An antibody at this site on a HIT domain-containing protein from Asticcacaulis had to cover prolines and small aliphatic patches while accommodating the charged side chains and backbone groups among them. All structures and outcomes here were computed rather than measured, so every effect on binding is a prediction.

Target sequence: MSDFIVDPRIEASSIRLGDLRLCELRLQNDARFPWLVLLPKRAGLIELTDVLSEDDAALWADIRAAEKLARLAAAHLGFPVTKINIANLGNIVAQLHIHIIARNDRDPAWPGPVWGFGQAEPFAPERIDALVQTLKTNF

Starting Fv: VH: QVQLQESGPGLVKPSQTLSLTCSFSGFSKSLYSLVIGWIRQPSGKGLEWLAHIVFRGKKYYNPSLKSRLTISKDTSKNQVSLKITSVTAADTAVYFCAHAAAKYLDFDYWGQGTLVTVSS VL: DIQMTQSTSSLSASVGDRVTITCRASQSIRNLLNWYQQKPGKAVKLLIYFTNKLQSGVPSRFSGSGSGTDYTLTISSLQQEDFATYFCQQINEIPWTFGQGTKLEIK

The two are predicted to dock like this:
Amino acid sequence: MSDFIVDPRIEASSIRLGDLRLCELRLQNDARFPWLVLLPKRAGLIELTDVLSEDDAALWADIRAAEKLARLAAAHLGFPVTKINIANLGNIVAQLHIHIIARNDRDPAWPGPVWGFGQAEPFAPERIDALVQTLKTNF
Amino acid sequence: QVQLQESGPGLVKPSQTLSLTCSFSGFSKSLYSLVIGWIRQPSGKGLEWLAHIVFRGKKYYNPSLKSRLTISKDTSKNQVSLKITSVTAADTAVYFCAHAAAKYLDFDYWGQGTLVTVSS
Amino acid sequence: DIQMTQSTSSLSASVGDRVTITCRASQSIRNLLNWYQQKPGKAVKLLIYFTNKLQSGVPSRFSGSGSGTDYTLTISSLQQEDFATYFCQQINEIPWTFGQGTKLEIK
Repeated sequence: MSDFIVDPRIEASSIRLGDLRLCELRLQNDARFPWLVLLPKRAGLIELTDVLSEDDAALWADIRAAEKLARLAAAHLGFPVTKINIANLGNIVAQLHIHIIARNDRDPAWPGPVWGFGQAEPFAPERIDALVQTLKTNF
Repeated sequence: QVQLQESGPGLVKPSQTLSLTCSFSGFSKSLYSLVIGWIRQPSGKGLEWLAHIVFRGKKYYNPSLKSRLTISKDTSKNQVSLKITSVTAADTAVYFCAHAAAKYLDFDYWGQGTLVTVSS
Repeated sequence: DIQMTQSTSSLSASVGDRVTITCRASQSIRNLLNWYQQKPGKAVKLLIYFTNKLQSGVPSRFSGSGSGTDYTLTISSLQQEDFATYFCQQINEIPWTFGQGTKLEIK
């Protein structure tokens, strides 16, 4: 019966792009990496395995869609793509969210993970509006 | 340099609406990630979080007070406002605005506070 | 709501003493706990965030520890300027809640 509410830390650090089949999709506000975040729109989810089996197909379809959008974000930013990282952590924000991050072998954190690396570099407002529009038109 | 300053009416009569303004400056971060909140402290008592706003418009309220609270922003003036309706003596407190860092929502910079007294 | 309890409301100590202030949460808060200092007539100051991370500009004599429901703030060698009230705060879930404070008085 609980409503789905995005954790305030996710709200403060990212921009809502819209809804996929199961998930709300967000752009992480960090210009260093083409970085999307999926939040399955179900109240009370913590672990990736808390997702009910009847939602698995929609979740996996959303992961595939988010990877395509992450590559599109990378192209928009002039970011070559060597690898996609897909991960769920949750040690700070317990609400289930899945990271989809485009990486290349010259990015500032390579070959390490992006979590804990440096400080986020927010997009300039005009750049973020252009990127958001590009992503939204390709849902 | 980071600065926050509260302004408010000082004295408010019971049943009226209390209006507070937080003016802020000196933040190097994008406004898109800015988080400003309101915390109050009745005399000799602890701190109570009231509300916060993310500058892209998302608002969060203390559930115990939500029906009486309205937080809003004015981006052109670098201001955040709080209104509390139907005040009583229980709303007498020092009111602080504060910035919160997005990652942990720690209130890392606070204003000096402004005293509001609710009295006939 | 998560209640934060600081069992000691007032504490007296001498300059140079090691001081420990405790904070207990009514449920696990997964290290999502901050410590603040409040002096009369001054803005509230963040000391420690996420249990044990020292805020920039805060002296290294301040440290934090704890897990689950039990957390502590330690001042390793008390200085005259440390006379203040100290509050813990949980940020695990809304509403963000504070302990009632521990007033540190210097003899």

Numbering is sequential along each chain; antibody residues are marked VH or VL, and unmarked residues belong to the target. Initially, much of the interface surrounded a short target helix. VH L105 lay against P8 and R9, VL W96 against P8, and VH V54 and VH A102 against A12. Each design was compared with its parent, the best design up to that point.

Design 1 combined VH Y60V, VL L32M and VL N92D, and predicted binding was weaker. VH Y60, in CDR-H2, had packed against P8 and E11 and hydrogen-bonded to the V6 backbone, whereas both VL residues had only grazed the target. Valine lacks tyrosine's reach and hydroxyl, a plausible cost, but no reliable structure emerged and the mutations were not separated.

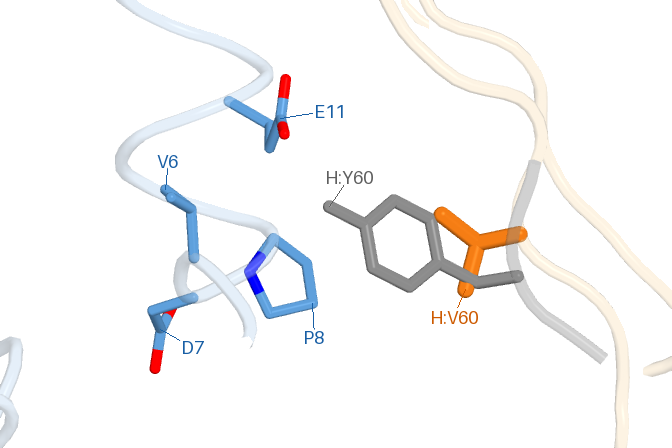
VH Y60V is shown with V6, D7, P8 and E11, with the old side chain gray, the new one orange and target residues blue. Each close-up shows one of several predicted models, with close polar atoms joined by dashes; a bond that most other predictions lack is treated as absent in the text.

In design 2, VH Y32F, VH V54K and VH A102Y were predicted to destabilize the complex greatly. In the parent, VH Y32 of CDR-H1 had rested on P125 and I128, and the other two residues had met A12. The new contacts were uncertain, but lysine and tyrosine may have crowded a helix face previously covered by small nonpolar groups.

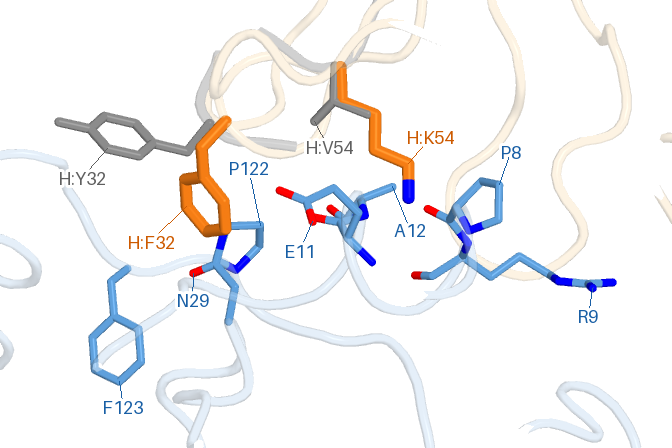
VH Y32F and VH V54K are overlaid on the parent's pose near E11, A12, N29 and P122.

Design 3 carried VH Y32V and VH Y104F; the predicted effect was positive, and it became the parent. VH V32 kept the contacts with P125 and I128 and added I15, a nonpolar group of residues compatible with valine. In CDR-H3, VH F104 covered I92 as tyrosine had. VH K58 also gained a backbone hydrogen bond with E11. Neither mutation could be credited alone.

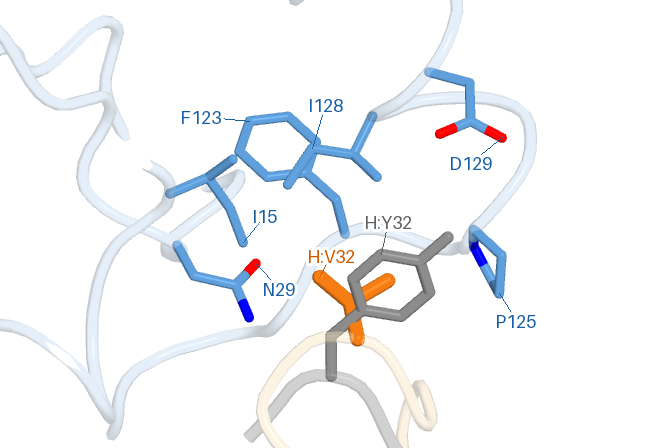
VH Y32V is shown with I15, N29, P125 and I128.

Design 4, VH K103V, had weaker predicted binding. This CDR-H3 residue only brushed R9 and I92 before and after mutation, so the contacts did not explain the loss. A β-branched side chain might have altered the loop's conformational preferences.

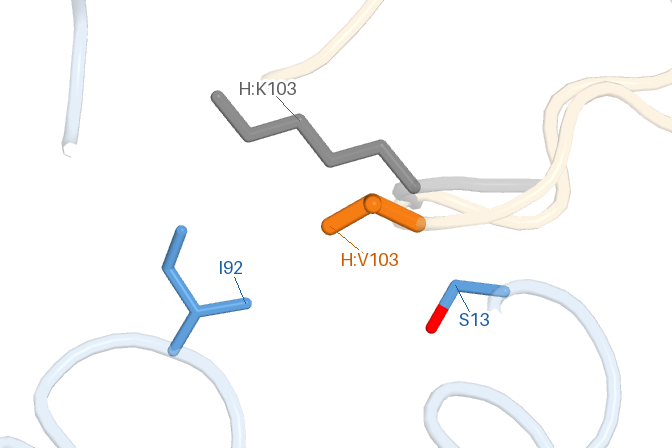
VH K103V appears beside S13 and I92.

In design 5, VH R56H was predicted to stabilize the complex and was carried forward. The CDR-H2 arginine had formed a salt bridge with D129. Histidine instead hydrogen-bonded to the E11 side chain and to the backbone of E11 and S14, while packing against E11 and I15. Nearby, VH F55 gained contact with N29, although VH V32 left I15 and I128 and VH S33 lost a hydrogen bond to N29. A compact ring that can donate, accept and pack apparently outweighed those losses.

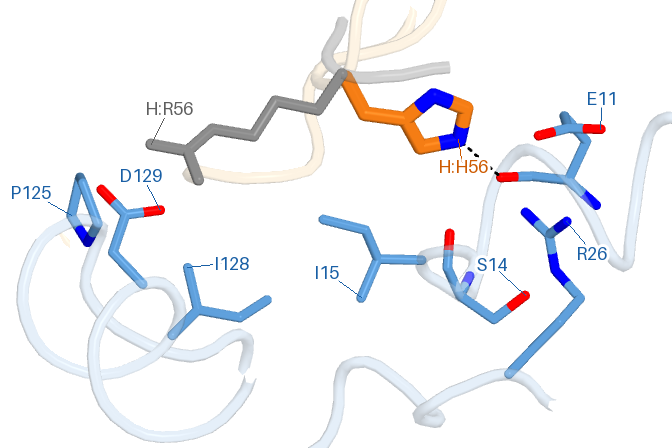
VH R56H is shown with E11, S14, I15 and D129.

Design 6 introduced VH H56K, VH K103Q and VL R30W, with a strongly negative predicted effect. The set removed the histidine's hydrogen-bonding ring, which a flexible lysine probably could not replace. It also changed the peripheral VH K103 and removed a positive charge near R9, but any relief of repulsion was insufficient. The complex could not be modeled with confidence.

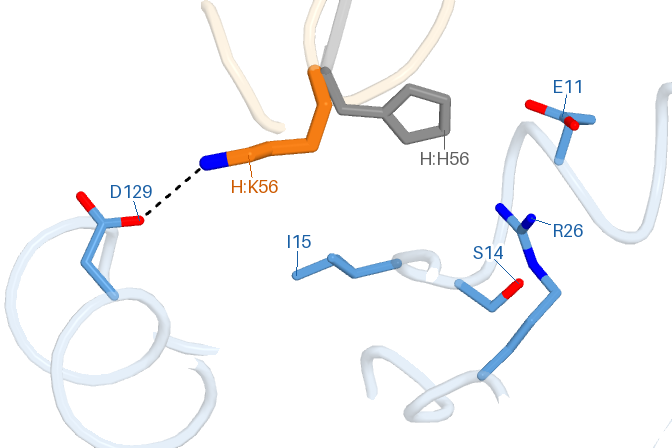
VH H56K appears with E11, S14, I15, R26 and D129.

Design 7, VH A102P, left predicted binding about the same, and the parent was retained. Proline packed against A12 and S13 just as alanine had, suggesting that this CDR-H3 position tolerated a compact ring. Elsewhere, VH V32 regained I128 while VH F55 lost N29.

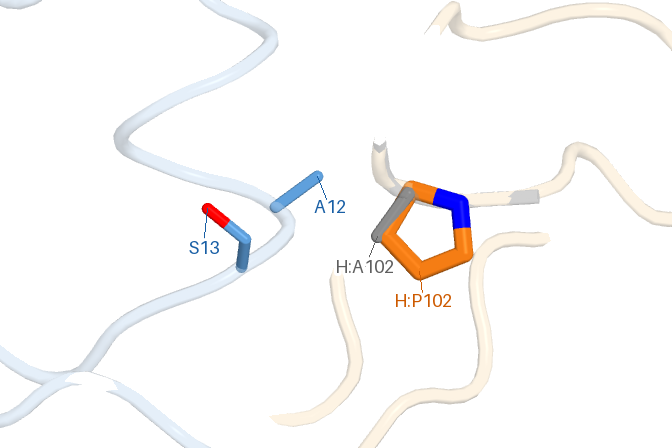
VH A102P is shown beside A12 and S13.

Design 8 paired VH F55W with VL I91V; the predicted effect was neutral, and neither was kept. Tryptophan preserved the phenylalanine's packing against S14, I15 and N29, reached I128 and hydrogen-bonded to the A12 backbone, yet these additions brought the pair no net benefit. In CDR-L3, VL V91 retained the backbone hydrogen bond to R9, an interaction that requires no particular side chain.

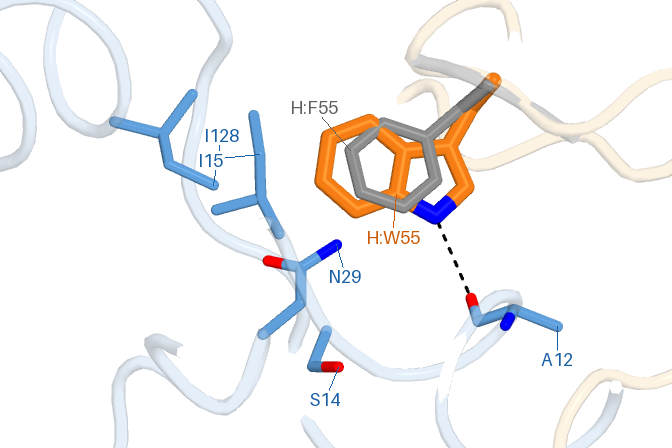
VH F55W is shown among A12, S14, I15, N29 and I128.

With VH H56N, design 9 had much weaker predicted binding. Asparagine still contacted E11 and hydrogen-bonded to its side chain, but lost the bonds to the E11 and S14 backbone and the packing against I15. Other VH contacts with P125, N29 and S13 also disappeared, and gains by VH V54 at E11 and VH Y60 at V6 did not compensate. This single mutation suggested that polarity alone was insufficient and that the ring's shape and reach mattered.

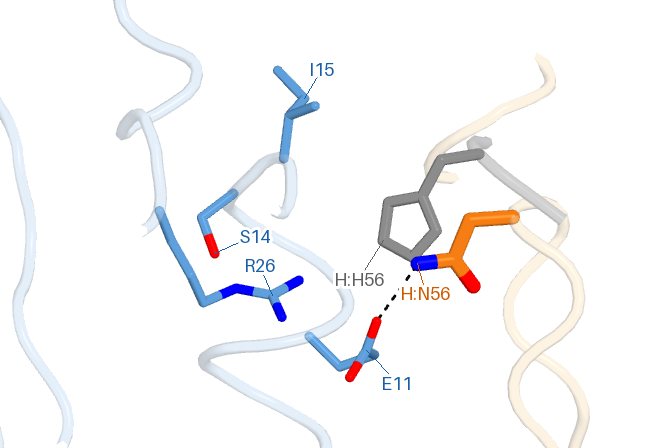
VH H56N appears with E11, S14, I15 and R26.

Design 10 combined VH S30W, VH S33N and VH A102W and was predicted to destabilize the complex. In CDR-H1, VH W30 remained marginal to P122, while VH N33 packed against that proline and hydrogen-bonded to N29. VH W102 touched S13 and A120 but no longer A12. Its bulk may have prevented the close fit available to alanine and proline, although its effect was not isolated.

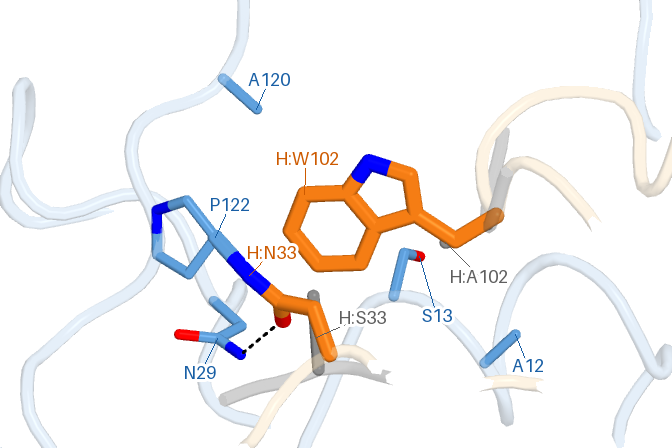
VH A102W and VH S33N are shown with A12, S13, N29, A120 and P122.

Design 11 comprised VH V32Y, VL L32F and VL I91S; predicted binding was stronger, and it became the parent. In CDR-L1, VL F32 packed against R9 and I92, which leucine had scarcely reached. VL S91 kept the backbone hydrogen bond to R9, and VL N92 gained one. VH Y32 stayed on P125 and added a backbone hydrogen bond with N29, while VH H56 lost its packing against E11 but kept its hydrogen bonds. Aromatic faces pair well with arginine, so better enclosure of R9 was a plausible contributor, though the gain belonged to the whole set.

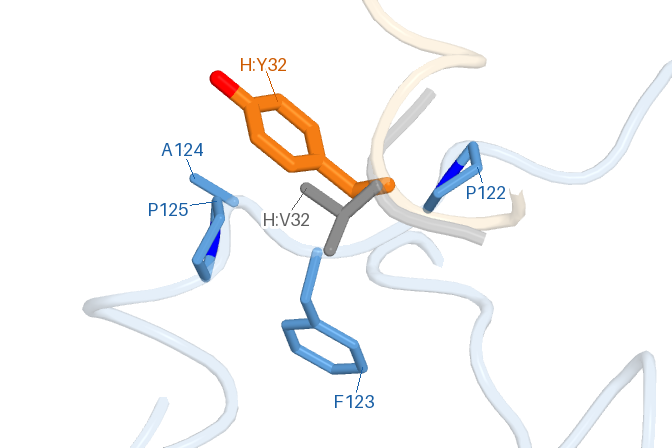
VH V32Y is shown beside P122, F123, A124 and P125.

For design 12, with VH Y60R, VL R30P and VL F32G, the predicted effect was strongly negative. It removed the aromatic rings that had covered P8, R9 and I92. Proline and glycine could also have disturbed CDR-L1, outweighing any benefit from removing the charge near R9. No dependable binding geometry was available to distinguish these explanations.

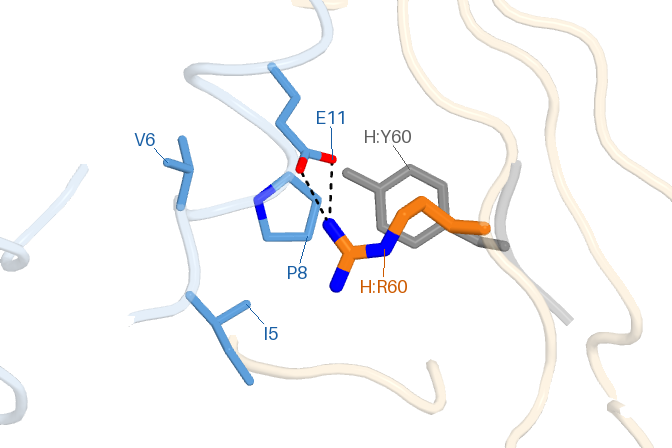
VH Y60R appears with I5, V6, P8 and E11.

In design 13, VH K29I, VH F55E and VH L105W made predicted binding far weaker. VH K29 had only skimmed P122, but VH F55 had packed against N29 and VH L105 against P8 and R9. Placing a charge at a packing position, or a large ring against the helix, could each have been costly. The variant's own contacts remained unresolved.

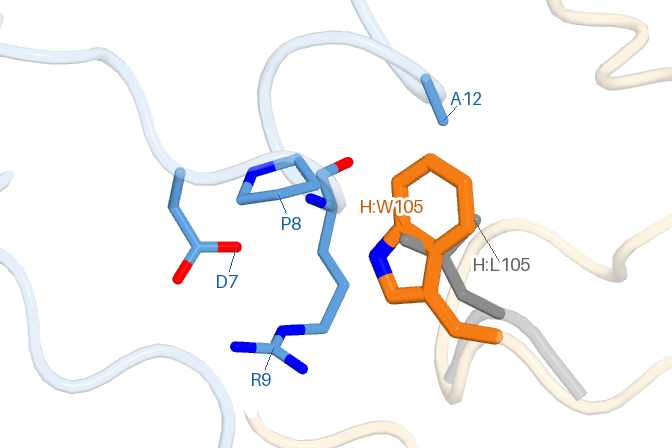
VH L105W is overlaid on the parent's pose near D7, P8, R9 and A12.

Design 14, VH F104Y, produced essentially no predicted change, and phenylalanine was retained. Either ring packed against I92, so the hydroxyl appeared to matter little in this parent. This cautioned against attributing the gain in design 3 to its removal.

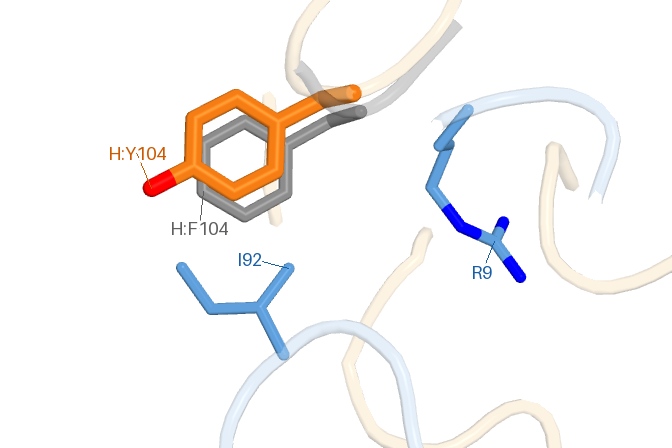
VH F104Y is shown with R9 and I92.

Design 15, VL N92D, was predicted to bind about as well as the parent and was not adopted. The backbone hydrogen bond to R9 persisted, but aspartate formed no salt bridge with it. Merely placing a negative charge near the arginine apparently added little.

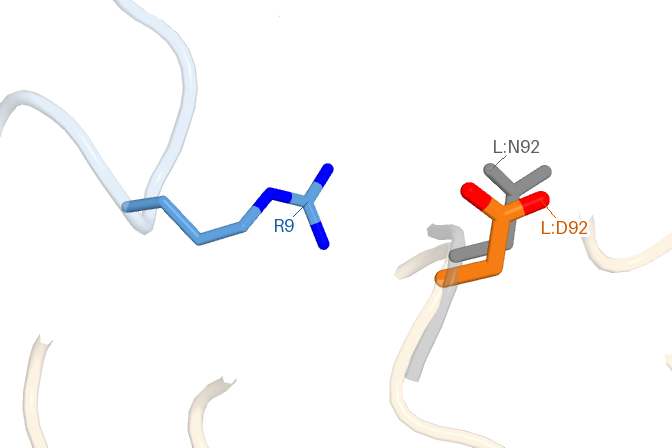
VL N92D is shown beside R9.

Design 11 was the best overall, with a confidently modeled interface and far stronger predicted binding than the starting Fv. It differed from the start by VH R56H, VH Y104F, VL L32F and VL I91S, VH position 32 having returned to tyrosine.

Final Fv: VH: QVQLQESGPGLVKPSQTLSLTCSFSGFSKSLYSLVIGWIRQPSGKGLEWLAHIVFHGKKYYNPSLKSRLTISKDTSKNQVSLKITSVTAADTAVYFCAHAAAKFLDFDYWGQGTLVTVSS VL: DIQMTQSTSSLSASVGDRVTITCRASQSIRNFLNWYQQKPGKAVKLLIYFTNKLQSGVPSRFSGSGSGTDYTLTISSLQQEDFATYFCQQSNEIPWTFGQGTKLEIK

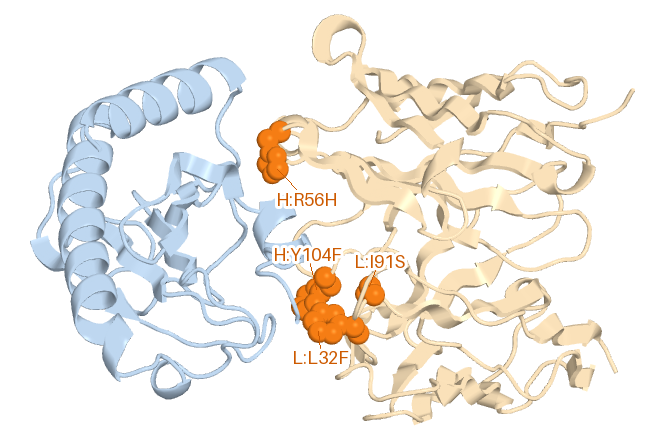
The whole final complex is shown with the target pale blue, the antibody pale orange and side chains differing from the start as orange spheres.

The predictions most clearly favored histidine at VH 56, where it linked E11, the S14 backbone and I15. The best design covered P8 with VH Y60, VH L105, VL I94 and VL W96, and met A12 with compact side chains: valine at VH 54 and alanine at VH 102, where proline also served. It held R9 with the aromatic VL F32 and with backbone hydrogen bonds at VL 91 and VL 92, whose side chains could vary. Either phenylalanine or tyrosine suited VH 104 against I92, and VH 55 accommodated phenylalanine or tryptophan near N29. Both tyrosine and valine at VH 32 covered P125.

The predictions disfavored arginine or asparagine at VH 56 and valine at VH 103. Less certainly, because the mutations came in combination, they argued against bulky replacements facing the helix at VH 54, VH 102 and VH 105, against lysine at VH 56, and against removing the aromatic rings at VH 55, VH 60 and VL 32.